# Side-chain replacements in a nanobody designed against UPF0250 protein E2O56_02265

The target is UPF0250 protein E2O56_02265 from Pseudomonadota, with the sequence: MSKQESVFEFPCEFPIKVVGKAAPSFQTTIMDIVRRHVPDLTEDSVRSTGSKKGKFVSLTITIVATGREQLDSIYRDLSSCDSVLMAL

The starting nanobody, numbered sequentially along its chain, is: QVQLVESGGGLVQAGGSLRLSCAASERTDDFVFMGWFRQAPGKEREFVAAIFIDFGTTDYADSVKGRFTISRDNNKNTISLQMNSLKPEDTAVYYCAAVSEDRRHRPGKPGYHWGQGTQVTVSS

Computed backbone of the complex, before any changes:
Amino acid sequence: MSKQESVFEFPCEFPIKVVGKAAPSFQTTIMDIVRRHVPDLTEDSVRSTGSKKGKFVSLTITIVATGREQLDSIYRDLSSCDSVLMAL
Amino acid sequence: QVQLVESGGGLVQAGGSLRLSCAASERTDDFVFMGWFRQAPGKEREFVAAIFIDFGTTDYADSVKGRFTISRDNNKNTISLQMNSLKPEDTAVYYCAAVSEDRRHRPGKPGYHWGQGTQVTVSS
């Protein structure tokens, strides 16, 4: 499930929201995936929030999306990642 | 086995309101996410609204912000979507969706659940 199903005009600022189980490597893993398609991605682009019970973490990664194919590739890779519960 | 059942769809005139409900076979606090997607004829399914249960946050598609409100009933297995100021372009089949952890076969992996959909038709 993802928000990329909506129509966008490119380039645009696009917030990618990724939720997974809290783990020390989660953010690094997700950032590495997104960086495959956004090579200038920096740590300043990510915001992290823990869930109230501490079991989950949510990352919001804001990119400048350049096309629908780029977004499709990012979400496909995130959906294939074992650590990802949800990507919107 | 999780089942999601939508209700509350129907025909309404533009400017009107509808409230959709989604009943889950498990308590809503067992889900990471619950939300609504919609699909109009000839279009791809699109995100409408979400509630992130354990985070206590909500999110909305830009096209419905300010008009639609997602909520949950804390003592029930139900989420709702209040749809105000409806427009003909809101006409679609609305699907409830949920994501849970798979605790038995693939721990840490998501379980994805979809309802069968409820039709919303907004006449001009």

Every structure and binding outcome described here comes from computation, and none from measurement.

## Trial 1: F52T, K109G, P110L and Y112F

Together, F52T in CDR2 and K109G, P110L and Y112F in CDR3 score far below the parent sequence, initially the starting design. In the parent, Phe52 lies against the target's Lys17, Val19 and Leu88, while Lys109 forms a salt bridge with its Asp82. Pro110 rests on target Leu85, whose backbone hydrogen-bonds to Tyr112. The variant cannot be placed reliably, so the responsible replacement is unknown.

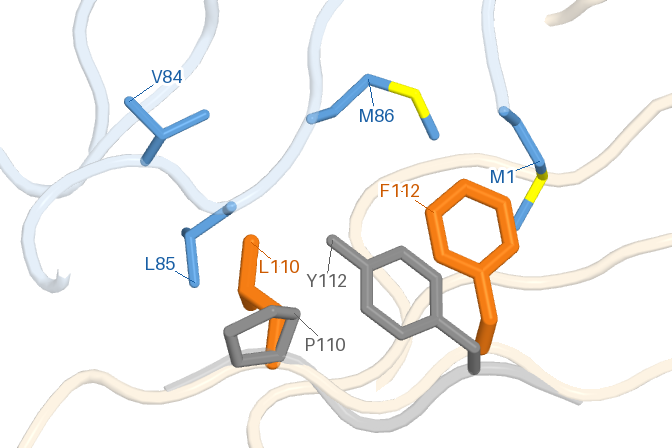
Y112F and P110L laid onto the earlier pose near target Met1, Leu85 and Met86, with old side chains gray, new ones orange and target residues blue. Only one of the repeated predictions is pictured each time, with dashes for its possible hydrogen bonds; the text goes by what most predictions agree on, which may be fewer bonds.

## Trial 2: V32L, F55S, T57H and A98L

The combination of V32L, F55S, T57H and A98L is predicted to impair binding severely. The binder's Phe55 normally covers target Val19, Thr49 to Ser51 and Phe56 to Ser58, a surface that a small, polar serine could hardly fill. That loss is a plausible cause, although Val32 also contacts the target and no dependable pose emerges. Thr57 and Ala98 are peripheral in the parent.

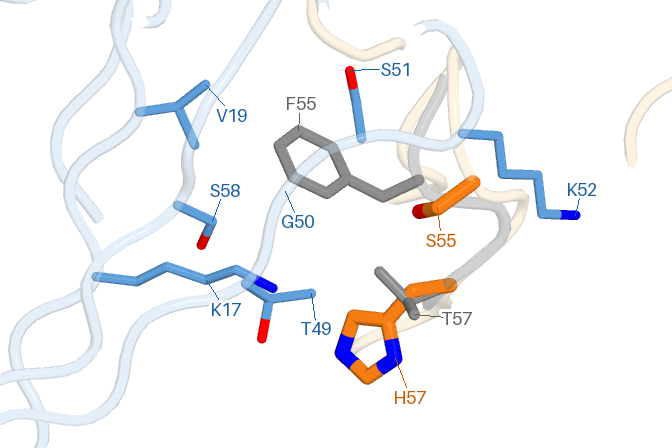
F55S and T57H laid onto the earlier pose near target Lys17, Val19 and Thr49 to Lys52.

## Trial 3: F52L, G108D, K109G and Y112F

With F52L, G108D, K109G and Y112F, the design comes out behind in the prediction. The binder gives up the ring at position 52, the Lys109 charge and the Tyr112 hydroxyl. Gly108 skirts the target's Asp82, so an aspartate there might add repulsion. The variant's placement is too uncertain to test these possibilities.

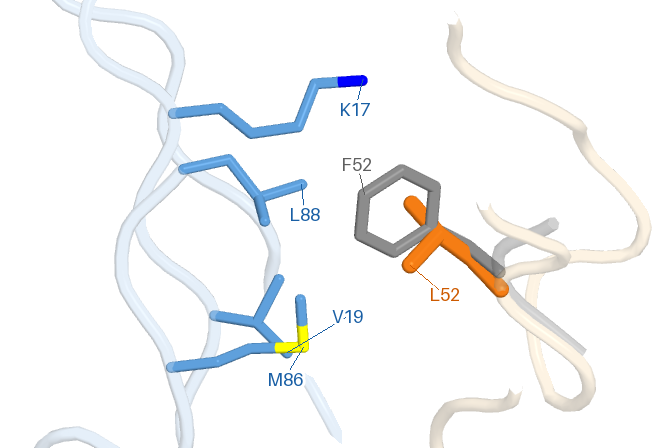
F52L with target Lys17, Val19, Met86 and Leu88.

## Trial 4: V32I, T57E, K109Y and Y112L

The set V32I, T57E, K109Y and Y112L falls far behind in the prediction. Isoleucine adds bulk where the binder's Val32 meets target Phe56 and Leu85. Tyrosine cannot reproduce the Lys109 salt bridge, nor leucine the Tyr112 hydrogen bond. Without a trustworthy model of the complex, the cost cannot be apportioned.

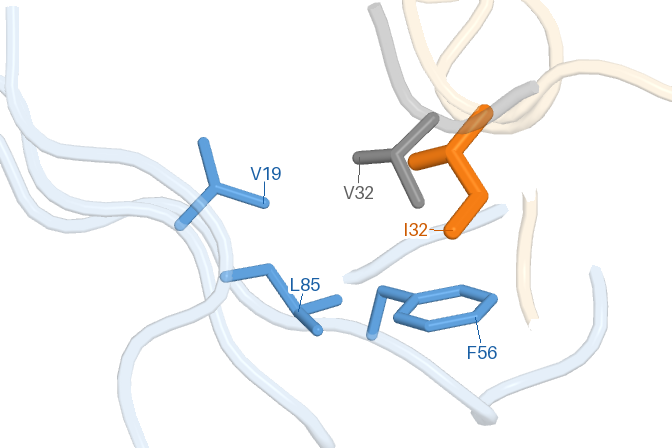
V32I with target Val19, Phe56 and Leu85.

## Trial 5: G56E and D59Y

In CDR2, G56E and D59Y score level with the parent sequence, which is retained. Glu56 reaches the target's Lys52, which glycine only grazes. Tyr59 settles against target Lys17 and Leu88, whereas aspartate merely brushes Lys3. The added contact brings no net predicted benefit.

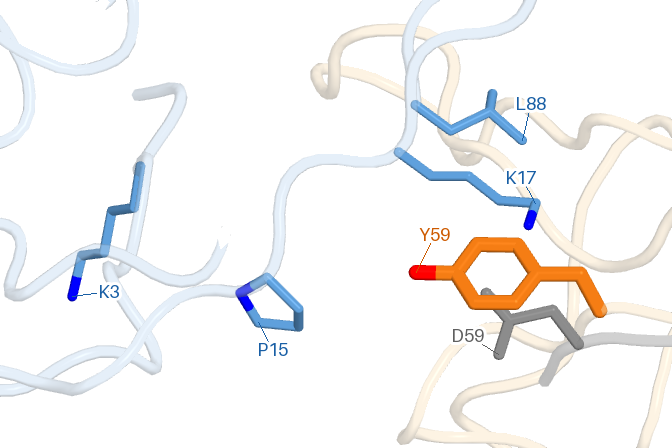
D59Y with target Lys3, Pro15, Lys17 and Leu88.

## Trial 6: F52L and R106K

Pairing F52L with R106K is predicted to impair binding. Leu52 keeps only a faint contact with target Val19, and Lys106 loses the arginine's marginal contact with target Asp82. The binder also moves, breaking the salt bridges from Glu101 to target Lys21 and from Lys109 to target Asp82. New contacts, including a bridge from Asp59 to target Lys17, do not compensate. Leucine may be too small to replace the ring, though it is not tested alone.

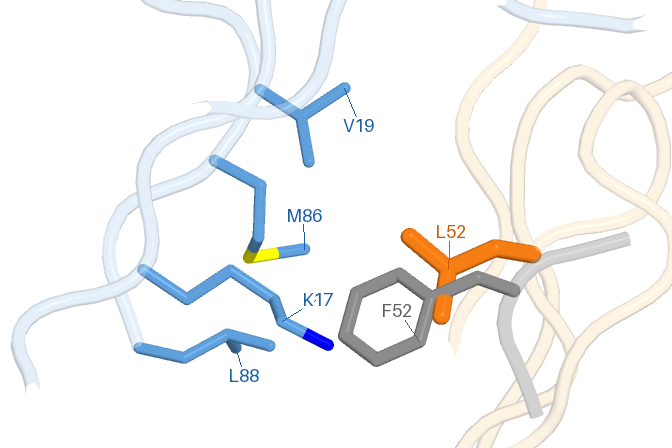
F52L with target Lys17, Val19, Met86 and Leu88.

## Trial 7: K109G and Y112F

The CDR3 pair K109G and Y112F scores below the parent sequence. Glycine removes the salt bridge to target Asp82. Phe112 lies on target Met86, giving up the tyrosine's contact with Met1 and hydrogen bond to Leu85, and the binder's Pro110 also leaves Leu85. In this background, the loop appears to lose more support than it gains.

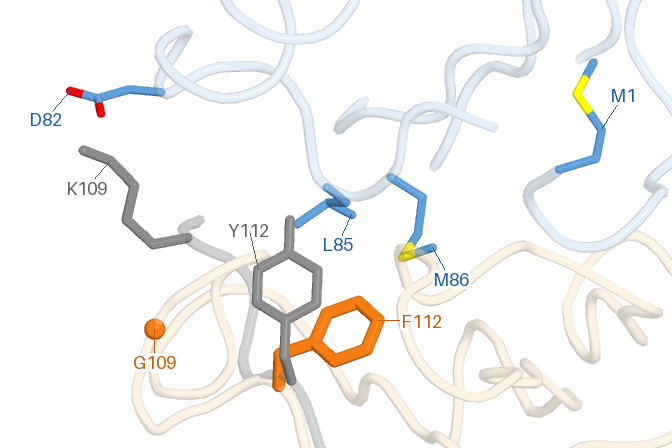
Y112F and K109G with target Met1, Asp82, Leu85 and Met86.

## Trial 8: F33Y

On its own, F33Y in CDR1 is predicted to impair binding greatly. The binder's Phe33 sits against target Met1 and Met86. Tyrosine adds only a hydroxyl, yet no convincing pose is found. This greasy site may offer the polar group neither room nor a partner.

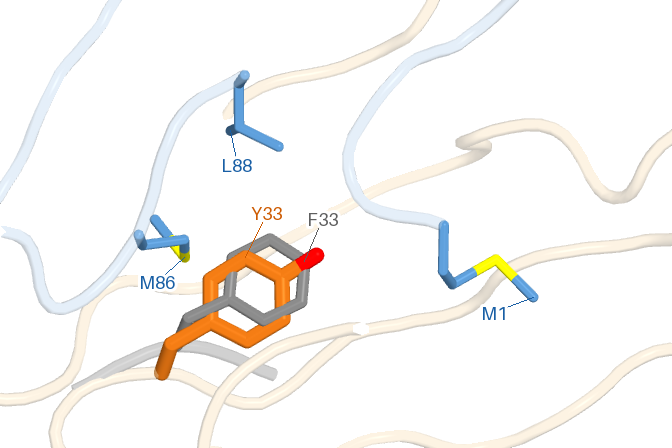
F33Y with target Met1, Met86 and Leu88.

## Trial 9: D54W

The CDR2 replacement D54W scores far below the parent sequence. The binder's Asp54 hydrogen-bonds to target Ser51, touches Lys53 and Phe56, and pairs backbone to backbone with Lys52. The tryptophan variant has no reliable placement, which suggests that this lysine-rich target loop suits a compact hydrogen-bond acceptor better than a bulky ring.

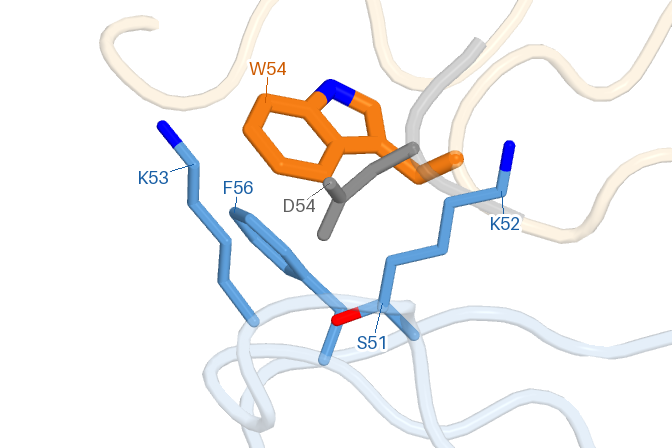
D54W with target Ser51, Lys52, Lys53 and Phe56.

## Trial 10: F55I and D59Y

Combining F55I with D59Y leaves the design far behind in the prediction, with its pose unresolved. Since D59Y is tolerated in trial 5, suspicion falls on F55I. Isoleucine remains hydrophobic but lacks the flat face that the binder's Phe55 lays across the target strands around Gly50, so shape probably matters here.

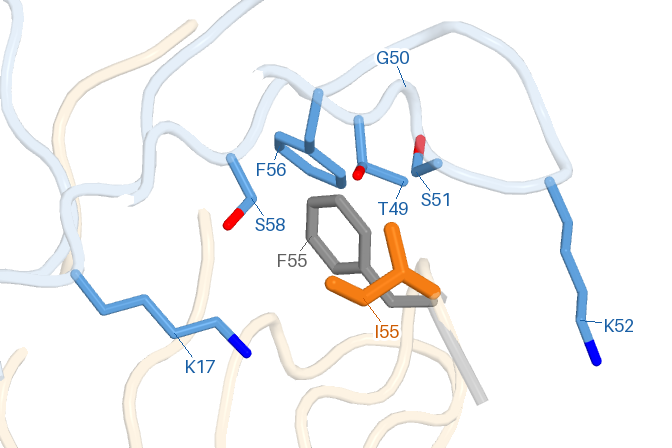
F55I laid onto the earlier pose near target Thr49, Gly50, Ser51, Phe56 and Ser58.

## Trial 11: G56D

G56D comes out ahead in the prediction and enters the parent sequence. Aspartate rests against the target's Lys52, which glycine scarcely reaches, while the binder's Tyr112 loses its hydrogen bond to target Leu85. The new contact may explain the gain, but the glutamate of trial 5, alongside D59Y, makes it without a net benefit.

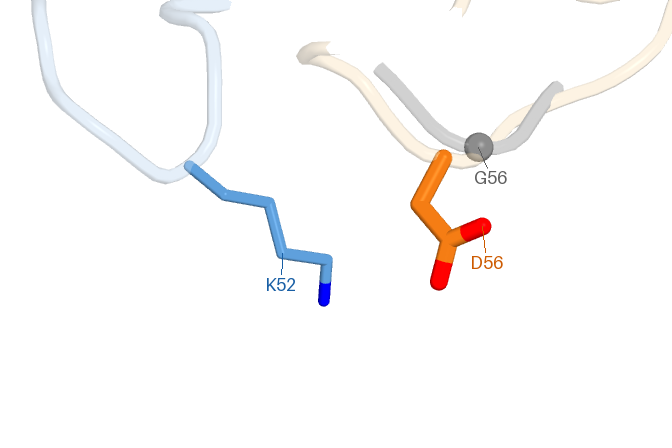
G56D with target Lys52.

## Trial 12: F33G

F33G scores below the parent sequence. With the ring gone, the binder's position 33 retains only a trace of its contact with target Met86. Taken with F33Y, this suggests a site that phenylalanine fills closely, with glycine leaving a gap and tyrosine fitting poorly.

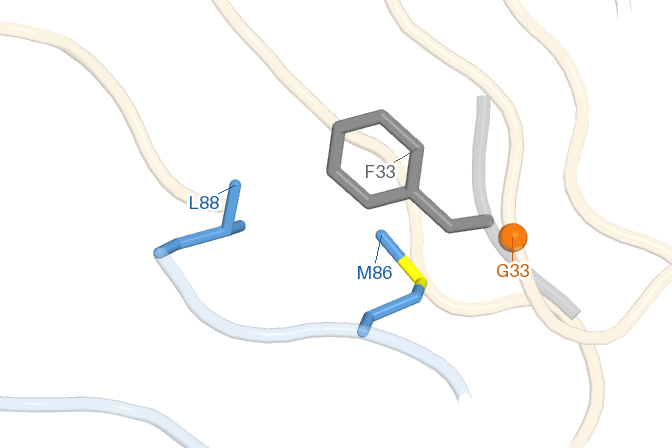
F33G with target Met86 and Leu88.

## Trial 13: S100I and P110L

A large impairment of binding is predicted for S100I with P110L, both in CDR3. Ile100 loses the serine's slight contact with target Leu85, while Leu110 keeps the proline's contact there and adds target Met86. These modest changes do not explain so steep a fall.

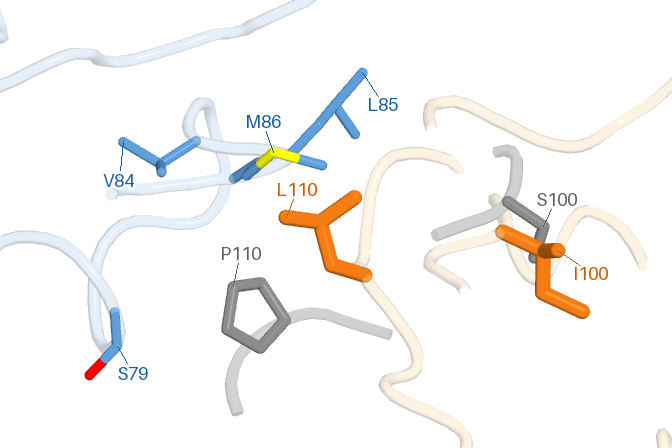
P110L and S100I with target Ser79, Val84, Leu85 and Met86.

## Trial 14: P110L and Y112F

Together, P110L and Y112F are predicted to improve binding, and both are carried forward. The binder's Tyr112, by now without its hydrogen bond, only skims target Met86 to Leu88, whereas Phe112 seats against Met86. Leu110 lightly touches target Ser79 and Leu85, loosening the proline's hold on the latter. Each replacement also occurs in poorer variants, so the benefit seems to depend on context.

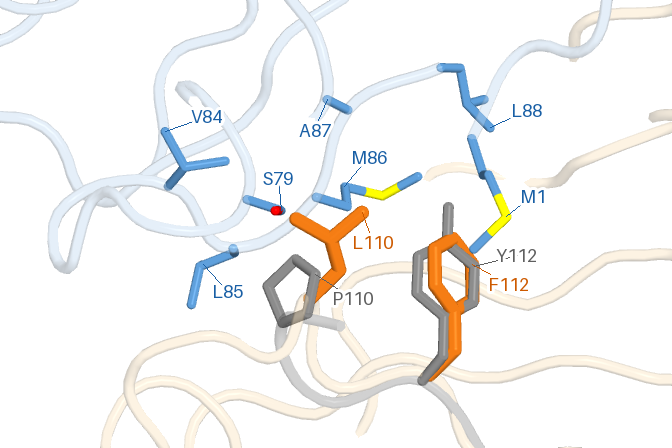
P110L and Y112F with target Ser79 and Val84 to Leu88.

## Trial 15: F52Y

F52Y leaves predicted binding essentially unchanged and is not adopted at this point. Tyrosine preserves the phenylalanine's contacts with target Lys17, Val19 and Met86, losing the one with Leu88. Unlike position 33, this binder position accepts a hydroxyl, perhaps because its surroundings are partly polar.

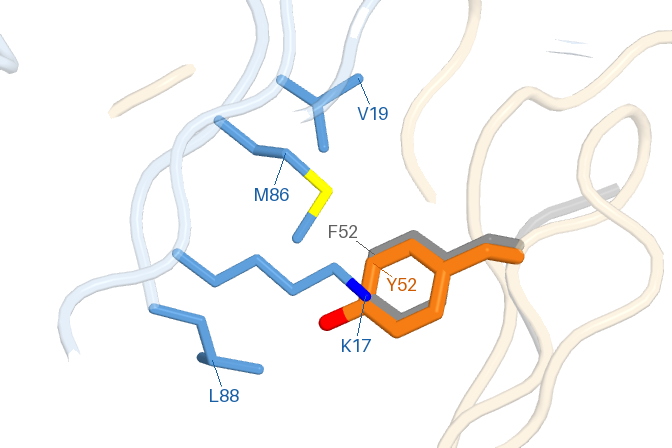
F52Y with target Lys17, Val19, Met86 and Leu88.

## Trial 16: R104G

The CDR3 replacement R104G scores on a par with the parent sequence, which stays in place. Neither arginine nor glycine engages the target consistently, so this side chain appears dispensable to the modelled interface.

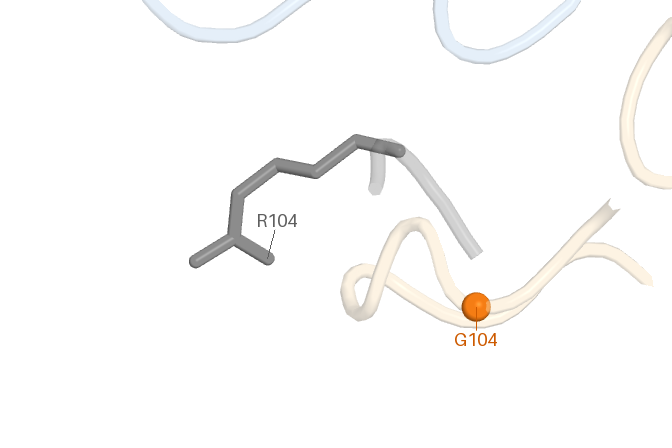
R104G, with the old binder laid onto the new pose and no target residue close enough to draw.

## Trial 17: T28I, F31L, F52Y and K109G

The variant with T28I, F31L, F52Y and K109G scores above the parent sequence and succeeds it. Binder positions 28, 31 and 109 stay clear of the target before and after, so Lys109, unlike in trial 7, has no salt bridge to lose. Tyr52 behaves as in trial 15. Elsewhere, Phe33 gains target Leu88, and Asp54 trades target Phe56 for closer contact with Lys52, including a hydrogen bond to its backbone. The gain may be indirect and cannot be credited to one replacement.

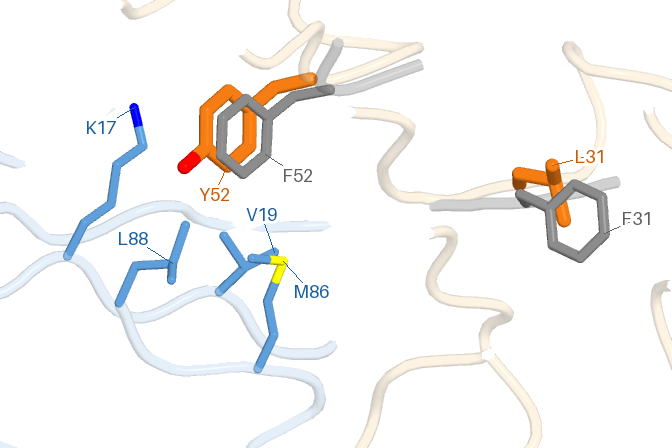
F52Y and F31L with target Lys17, Val19, Met86 and Leu88.

## Trial 18: S100I

Alone, S100I comes out neither ahead nor behind in the prediction and is left out. Isoleucine again loses the faint contact with target Leu85. The binder's Glu101 gains contact with target Lys21 and Lys55, while Asp54 loses its new hydrogen bond, and these effects may cancel. The fall in trial 13 thus seems specific to that combination or background.

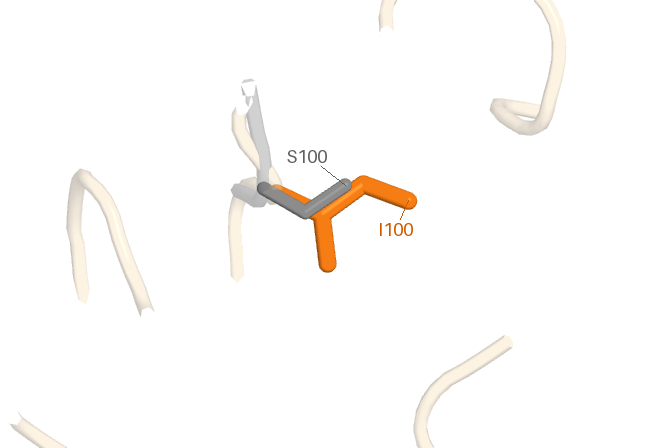
S100I, with no target residue close enough to draw.

## Trial 19: M34I and D56R

M34I with D56R is predicted to improve binding, and both are kept. The binder's residue 34 makes no lasting target contact in either form. Arg56 still lies along target Lys52 but forfeits the salt bridge that Asp56 makes in the parent. That charge pair therefore seems inessential, though the contacts do not explain the gain, which could come from either replacement.

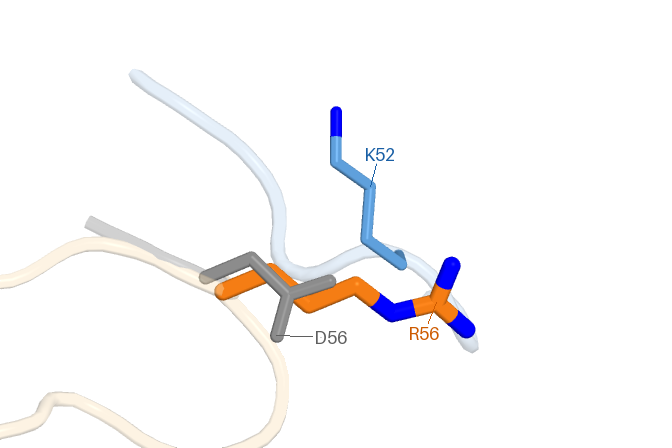
D56R with target Lys52.

## The resulting design

The best design, from trial 19, carries T28I, F31L, M34I, F52Y, G56R, K109G, P110L and Y112F relative to the start. It scores far above the starting design and has a confidently predicted interface.

Its sequence is: QVQLVESGGGLVQAGGSLRLSCAASERIDDLVFIGWFRQAPGKEREFVAAIYIDFRTTDYADSVKGRFTISRDNNKNTISLQMNSLKPEDTAVYYCAAVSEDRRHRPGGLGFHWGQGTQVTVSS

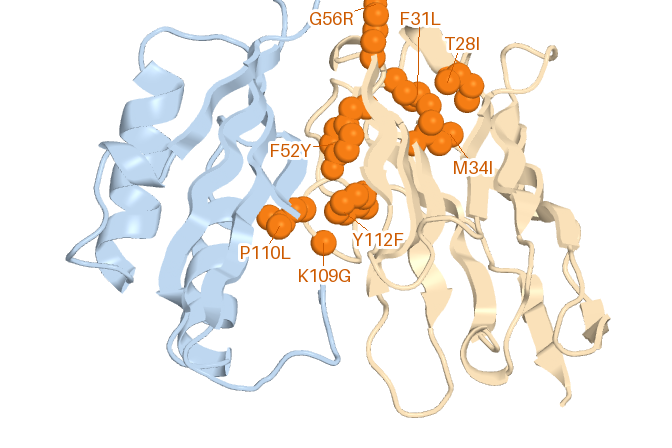
The final complex, with the target pale blue, the binder pale orange and side chains that differ from the start as orange spheres.

## What the predictions favor against this target

The predictions favor nonpolar cover for the target's C-terminal strand, Leu85 to Leu88. The binder's Phe33, Val99, Leu110 and Phe112 converge on target Met86, while framework Phe37 and Phe47 meet Leu88. Position 33 does best as phenylalanine.

In CDR2, the preferred pattern is an aromatic ring at 52 beside target Lys17 and Met86, aspartate at 54 to hydrogen-bond with the target's Ser51 to Lys53, and phenylalanine at 55 across the strands around target Gly50. Position 56 contacts target Lys52 and can carry either charge.

Polar contacts complete the final model, although no trial tests them directly. The binder's Glu44 and Glu101 form salt bridges with target Arg68 and Lys55, and its Arg103 hydrogen-bonds to the backbone of target Ser79, Cys81 and Val84.

The predictions disfavor tyrosine or glycine at binder position 33 and tryptophan at 54. Nonaromatic residues at 52 and 55 also appear best avoided, though they are tested only in combinations. Replacements at 100, 109, 110 and 112 fare differently in different backgrounds, so their value is best judged against the contacts the current design makes.